Engineer: The target is an invasion associated locus B family protein from Rhodospirillales, possibly a single domain of it: MAMSCPMKHLILALVLLAPASALADRAPTSLGTFGDWTAATYGSGAAKACYAFTTAQTSTPSLAKRGAVMLTVTQRKADRDEVTLAAGFDYPAKPVVTLTVGATAIDFYTSGQTAFTTSGAQAVAAFRTGDKAVAKTVGPSGYVLDTFSLSGFSGAYGAITKACP

The starting design is an 82-residue minibinder: QEELTEKEKRKEGFRELYQKEGSIDNIRWLINYLSMRRRALKKKKKKKGVSEEEIEEIEEEMEEIDEDMEELEEALEELEAQ

Predicted structure:
């Protein structure tokens, strides 16, 4: 490959084109599907995010008009192992949200339709060795259980970590 | 000979994501993620001790988010209308 001389050509073009290349790099890119997990990138530079997600395999009870129910791990240069749940509904006031993988239980806090944890590294470690993750959301009307496959998580996690080192 | 604008490149990237994944869920995920990110950046910009250089970086990212959310919302509307 004789052609990648970006410093020389970019220096010659930088007077004219410097910001355009950064904008073009913002387009999302698929990193592939790994078992039941999907990995992709979004953004560029310091704002680049690489994420792996899966949609719930089963949910109990079945809720009408529910949006997508997702478990996601996101890597950014400044923020590692960000683990989130998308509930597909607005969390009620004062919910209890717990994600369980085998013997590991991880507490989440909520904002809108998304749950977050400060224990992302613990969650990732559990996901790499587990078969399923079960999110339990306890609210005033009872509870909801969402089950996520962890098949392929390690592959997807490796991909997003490599893309967002 | 057709030249793609930056807007058209982003639209094509979003469509490719949908087609490869076979799912509207990646678009929904991104819209939610960008909305949350924008709110976090707005709060960060208003904190004490934030430098002018940092504010400028934050405002640039917020503008990029607004552009991408518009494209994602258009794509979502087209897909949901089907």
């Amino acid at each position: 490959m004789a052609m990648s001389c970006p410093m020389k050509h970019l220096i010659l073009a930088l007077v004219l084109l410097a910001p355009a290349s950064a904008l073009a790099d913002r387009a999302p890119t698929s990193l592939g599907t790994f078992g039941d997990w999907t990995a992709a990138t979004y953004g560029s530079g310091a704002a680049k995010a690489c994420y792996a997600f899966t949609t719930a395999q089963t949910s109990t009870p079945s809720l009408a008009k529910r949006g997508a129910v997702m478990l996601t791990v996101t890597q950014r240069k400044a923020d590692r192992d960000e683990v989130t749940l998308a509930a597909g509904f607005d969390y009620p006031a004062k919910p209890v949200v717990t994600l369980t993988v085998g013997a590991t239980a991880i507490d989440f806090y909520t904002s809108g339709q998304t749950a977050f944890t400060t224990s992302g590294a613990q969650a990732v470690a559990a996901f790499r060795t587990g078969d399923k993750a079960v999110a339990k959301t306890v609210g005033p009307s009872g509870y909801v259980l969402d089950t996520f496959s962890l098949s392929g998580f390690s592959g997807a996690y490796g991909a997003i970590t490599k893309a967002c080192p | 000979q057709e030249e793609l604008t930056e807007k058209e490149k982003r639209k094509e990237g979003f469509r490719e994501l949908y087609q490869k994944e076979g799912s509207i869920d990646n678009i929904r995920w991104l819209i939610n993620y960008l909305s949350m990110r924008r709110r976090a950046l707005k709060k960060k910009k208003k904190k004490k001790g934030v430098s002018e250089e940092e504010i400028e970086e934050i405002e640039e990212e917020m503008e990029e988010i607004d552009e991408d959310m518009e494209e994602l919302e258009e794509a979502l509307e087209e897909l949901e209308a089907q």

How does it sit?

Analyst: Every structure and binding outcome here is computed, not measured. The binder's second helix lies across the target's strands, against Y42, Y51, F53, M70 and their neighbours. Its first helix and the following loop follow the target from L23 to T38, while its third helix offers acidic side chains to target R26.

Engineer: Take W29F/S35K. Binder W29 packs against target Y51, M70 and T72 and hydrogen-bonds to T72; binder S35 has no lasting contact. Does this variant bind more weakly?

Analyst: No, it is predicted to bind more strongly and becomes the incumbent. F29 keeps the packing without the hydrogen bond, K35 stays off the target, and binder D25 leaves target M70. A smaller ring may fit better, but neither swap can be credited alone.

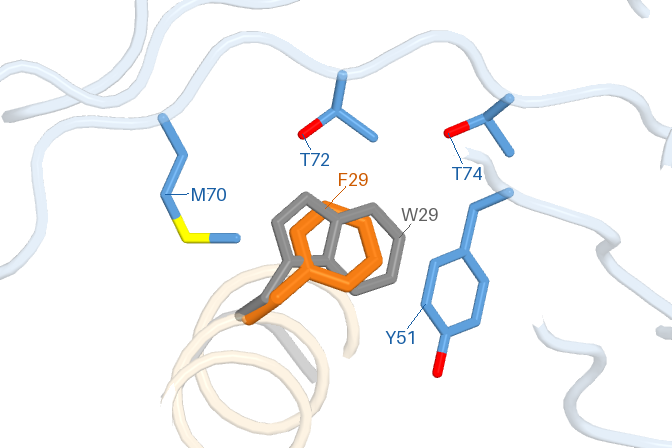
W29F beside target Y51, M70 and T72, with the old side chain gray, the new one orange and target residues blue. In every panel, a dashed line is a polar contact in that particular model; the description keeps to bonds found in a majority of the models.

Engineer: Binder N26 hydrogen-bonds to target Y51 and rests against Y51 and F53. Is N26I expected to increase affinity?

Analyst: No, a large decrease is expected, with no reliable binding pose. Isoleucine's side chain cannot hydrogen-bond, and its branching may crowd the aromatic rings.

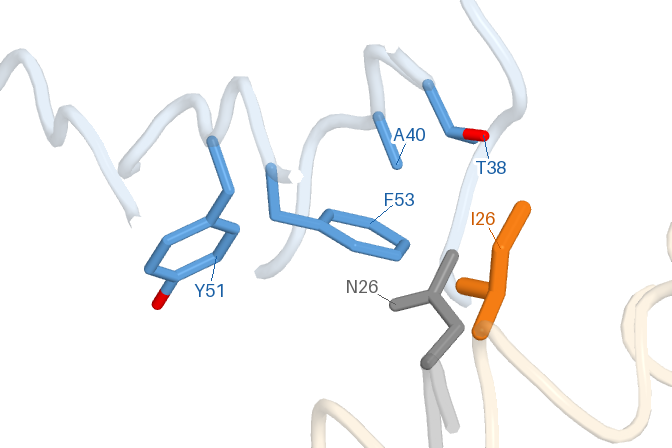
N26I with target T38, A40, Y51 and F53.

Engineer: Binder Y33 leans on target A49. Can Y33L out-bind the incumbent?

Analyst: No, it falls far short in the prediction, and its placement is uncertain. Leucine is still hydrophobic, so tyrosine's reach, flat ring or hydroxyl may be what counts.

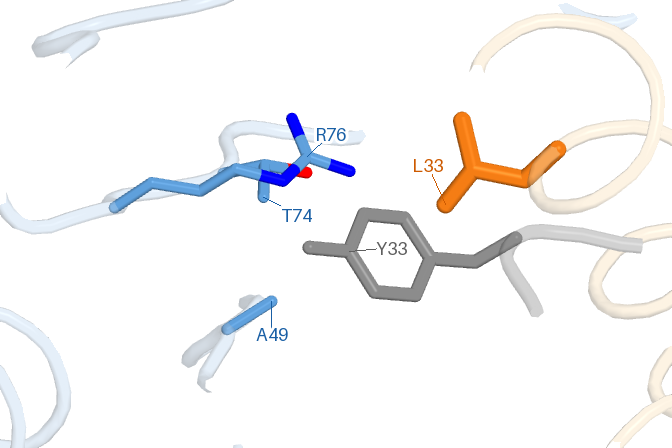
Y33L with target A49, T74 and R76.

Engineer: In the incumbent, binder F14 touches target P28 and Y42, and binder Y33 touches target A49. Is binding lower or higher after F14M/Y33V?

Analyst: Much lower, as modelled, with no convincing pose. Both swaps remove an aromatic ring. The leucine result makes position 33 a suspect, but the methionine's share is unknown.

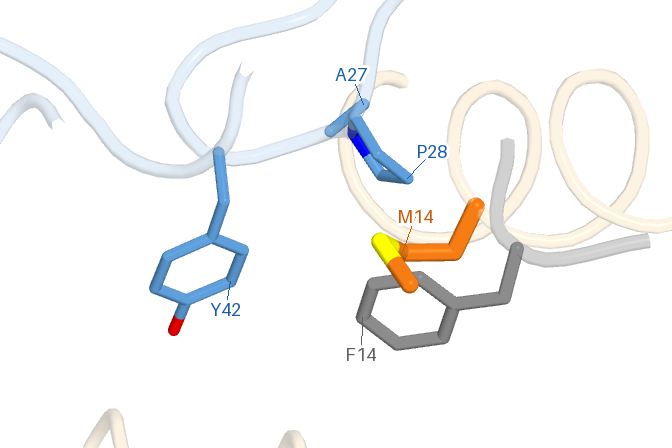
F14M with target A27, P28 and Y42, the variant laid onto the earlier design's pose.

Engineer: Binder K9 only grazes target A27. Does K9Q weaken binding?

Analyst: No, predicted binding is about the same, so K9 stays. Q9 settles against target A24, a peripheral contact that seems to add little.

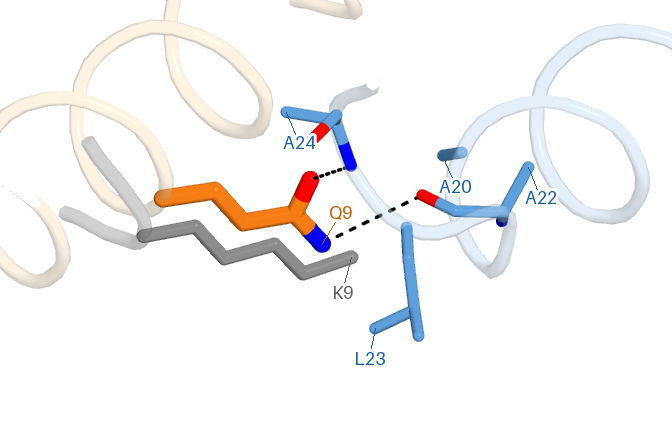
K9Q with target A20, A22, L23 and A24.

Engineer: Binder F29 sits against target Y51, M70 and T72. Should F29K increase affinity?

Analyst: No, a steep drop is expected, and the binder has no clear placement. Lysine probably brings an unpartnered charge onto a largely nonpolar patch that accommodates either tryptophan or phenylalanine.

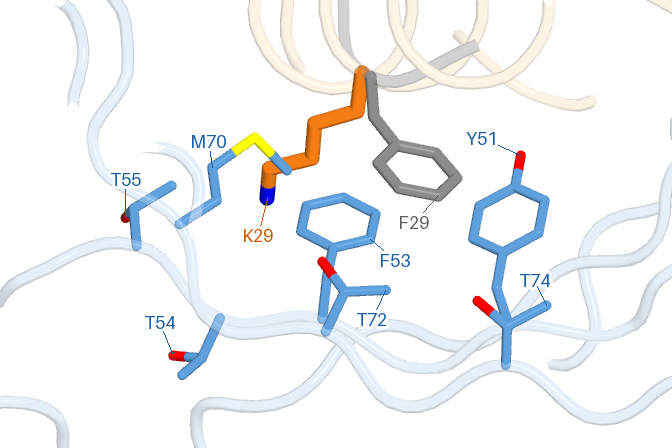
F29K with target Y51, M70 and T72, the variant laid onto the earlier design's pose.

Engineer: Binder L34 contacts target Y42, and binder E67 forms a salt bridge with target R26. Can L34V/E67D beat the incumbent?

Analyst: No, it roughly ties in the prediction and is not kept. V34 still reaches Y42, while the shorter D67 hardly meets R26. Binder D25 gains contact with target M70, and binder Y33 with target Y42. Either the salt bridge is dispensable or these gains offset its loss.

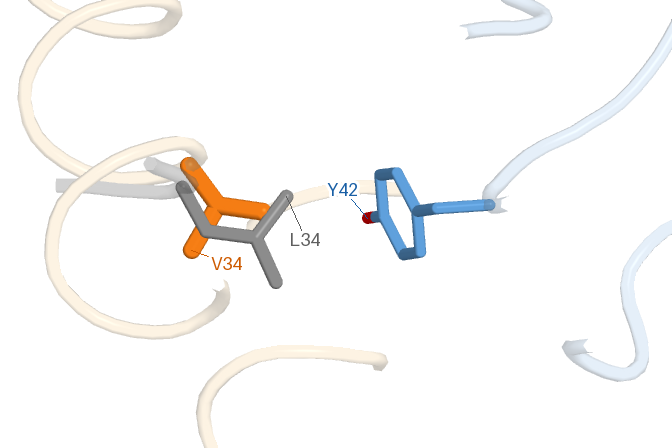
L34V with target Y42.

Engineer: Binder G22, in the loop, makes no steady contact with the target. Is binding lower or higher after G22N?

Analyst: Higher, by prediction, and this variant is the new incumbent. N22 hydrogen-bonds to target T38 and packs against target F53, which likely anchors the loop where glycine has no side chain to offer. Binder L30 also gains target P28, though binder L17 loses target S30 and binder E21 loses T38.

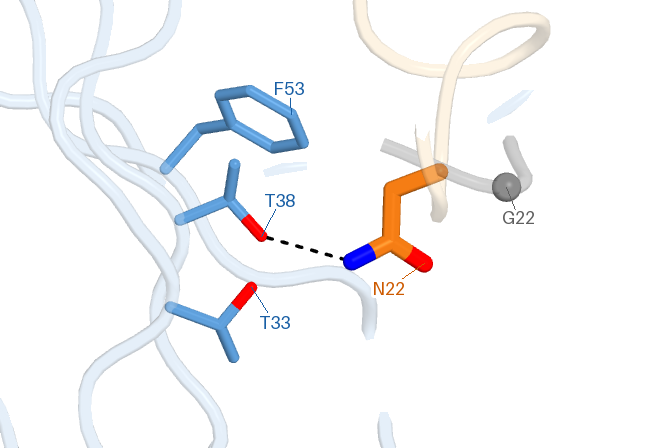
G22N with target T33, T38 and F53, the old binder laid onto the new pose.

Engineer: With N22 in place, binder N26 still hydrogen-bonds to target Y51 and contacts Y51 and F53. Does N26I make this design a weaker binder?

Analyst: Yes, far weaker in the prediction, again without a trustworthy pose. The loop's new hydrogen bond apparently cannot substitute for what N26 provides.

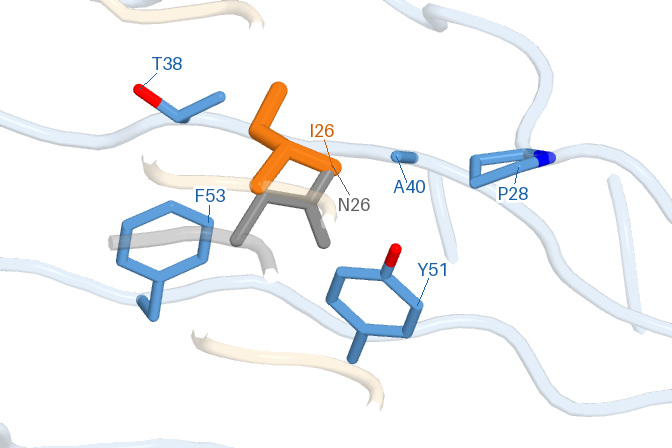
N26I with target P28, T38, A40, Y51 and F53.

Engineer: Binder L30 now nestles among target P28, Y42 and Y51. Is L30M expected to raise affinity?

Analyst: No, a large fall is expected, and no dependable pose emerges. Methionine is similarly nonpolar but longer and more flexible, so this spot may need leucine's compact, branched shape.

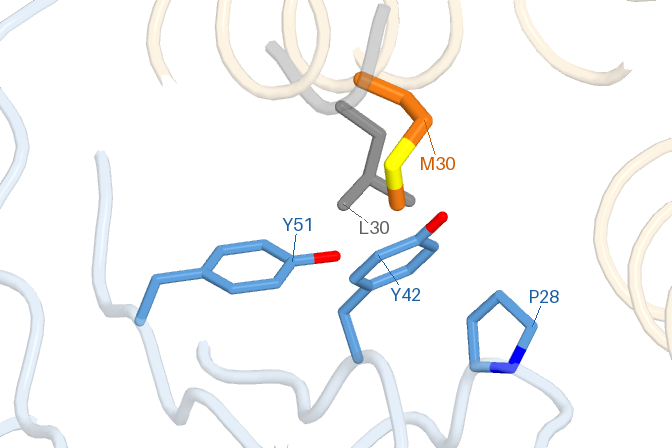
L30M with target P28, Y42 and Y51.

Engineer: Binder Y33 still lies on target A49. Can Y33A out-bind the incumbent?

Analyst: No, it is predicted to fall far short, with no settled position on the target. Alanine presumably leaves a gap. Together with Y33L, this suggests the tyrosine matters more than its modest contact implies.

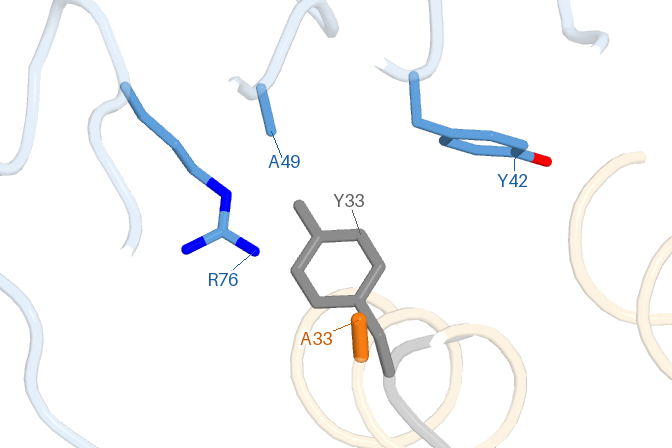
Y33A with target Y42, A49 and R76.

Engineer: Binder E21, in the loop, now just brushes target T33. Is binding lower or higher after E21P?

Analyst: Computed binding is higher, so P21 joins the incumbent. It only skims target T33 and T38, so contacts don't explain the gain. Proline restricts the backbone and may hold the loop in a shape that presents binder N22.

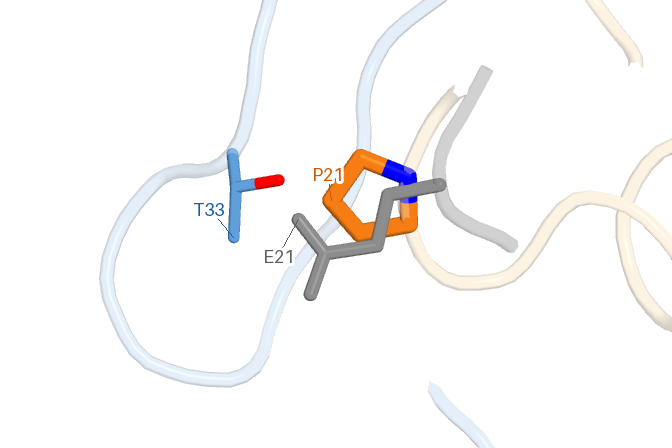
E21P with target T33.

Engineer: Binder D25 now lies against target F53, T55 and M70, while binder N26 keeps its hydrogen bond to target Y51 and its packing on Y51 and F53. Does D25Q/N26V weaken binding?

Analyst: Yes, the predicted loss is large and the pose unreliable. Like isoleucine, valine is branched and lacks the amide, which could account for it, but the swaps' effects cannot be separated.

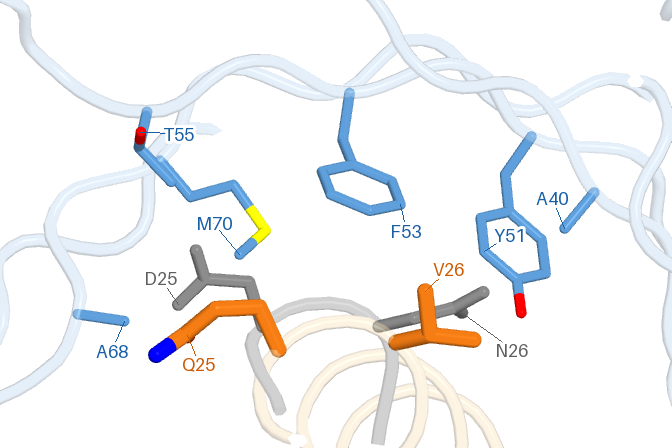
D25Q/N26V with target Y51, F53, T55 and M70, the variant laid onto the earlier design's pose.

Engineer: Binder F14 rests on target P28. Is an increase in affinity expected from F14V?

Analyst: No, a decrease is expected, though the binder still docks. V14 has no steady target contact, and binder R10 stops packing against target R26. Aromatic rings stack well on proline, and valine is probably too short to reach it.

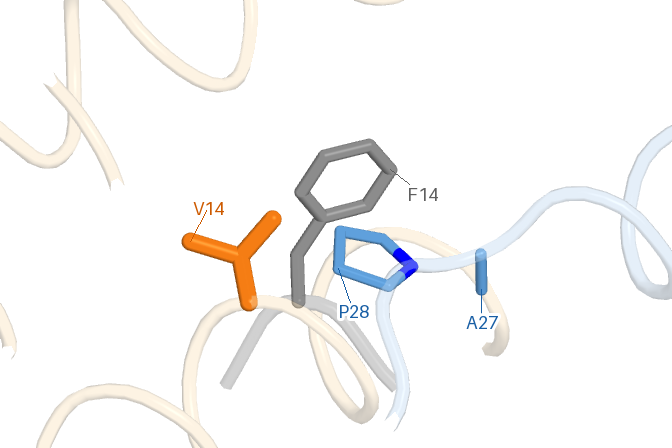
F14V with target A27 and P28.

Engineer: Binder R37 sits near the like-charged target R76, and binder E67 pairs with target R26. Can R37L/E67D out-bind the incumbent?

Analyst: No, it falls far short as modelled, with no credible pose. Removing a repulsion might look helpful, and the contacts don't explain the result. E67D is tolerated alongside L34V in an earlier design, which casts suspicion on R37L without isolating it.

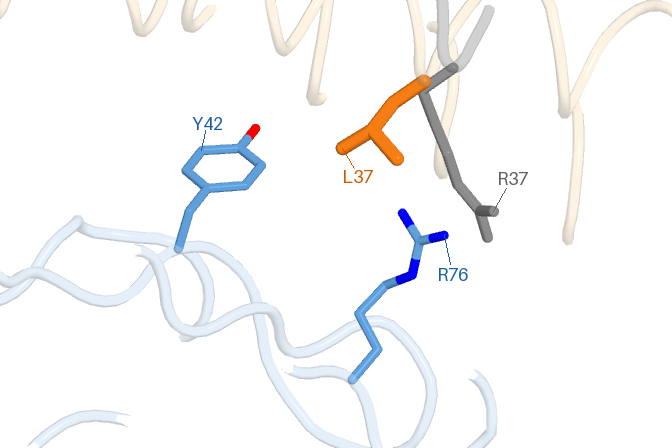
R37L with target Y42 and R76.

Engineer: With both P21 and N22 present, binder N26 hydrogen-bonds to target Y51 and touches Y51 and F53. Is binding lower or higher after N26I?

Analyst: Far lower in the prediction, once more with no secure pose. The same result in each background suggests a local need for the small, polar amide.

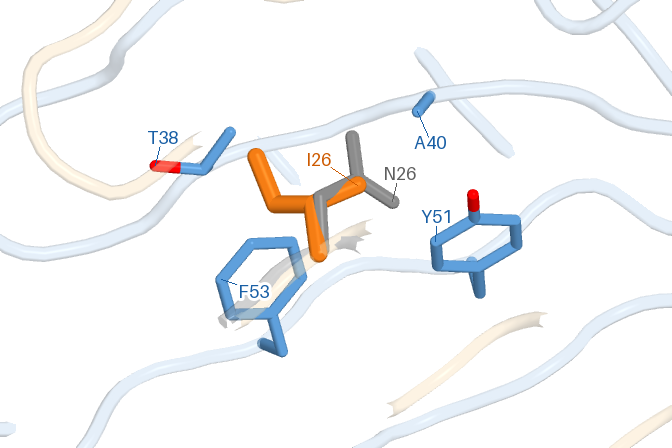
N26I with target T38, A40, Y51 and F53, the variant laid onto the earlier design's pose.

Engineer: Which design comes out best overall?

Analyst: The one carrying E21P/G22N/W29F/S35K. It has a confidently modelled interface and is predicted to bind far better than the start: QEELTEKEKRKEGFRELYQKPNSIDNIRFLINYLKMRRRALKKKKKKKGVSEEEIEEIEEEMEEIDEDMEELEEALEELEAQ

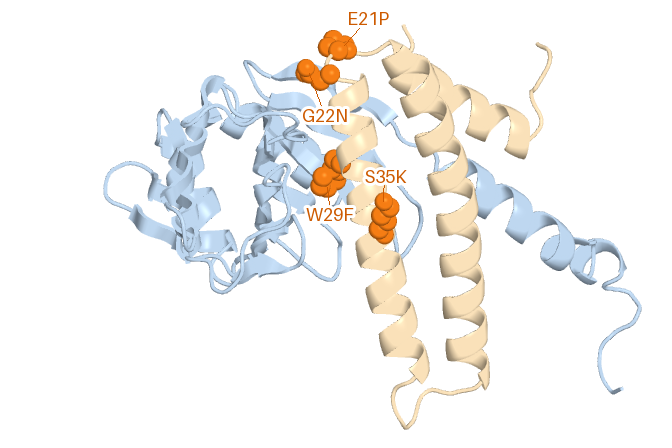
The whole final complex, with the target pale blue, the binder pale orange and side chains that differ from the start as orange spheres.

Engineer: So what does this target want from a binder?

Analyst: The predictions favor a closely fitted second helix. That means asparagine at binder position 26 to hydrogen-bond with target Y51, an aromatic ring at 29 against target Y51, M70 and T72, leucine at 30 among target P28, Y42 and Y51, and tyrosine at 33 over target A49. Around that core, they favor phenylalanine at binder 14 on target P28, and a loop with proline at 21 and asparagine at 22 reaching target T38 and F53. Binder D68 and E67 pair with target R26, though their individual worth is unsettled. Position 9 accepts glutamine, and 34 accepts valine, at least alongside D67.

They disfavor branched nonpolar residues at binder 26, lysine at 29, methionine at 30, and smaller aliphatic side chains at 14 or 33. They also counsel caution about replacing binder R37 merely because it lies near another positive charge.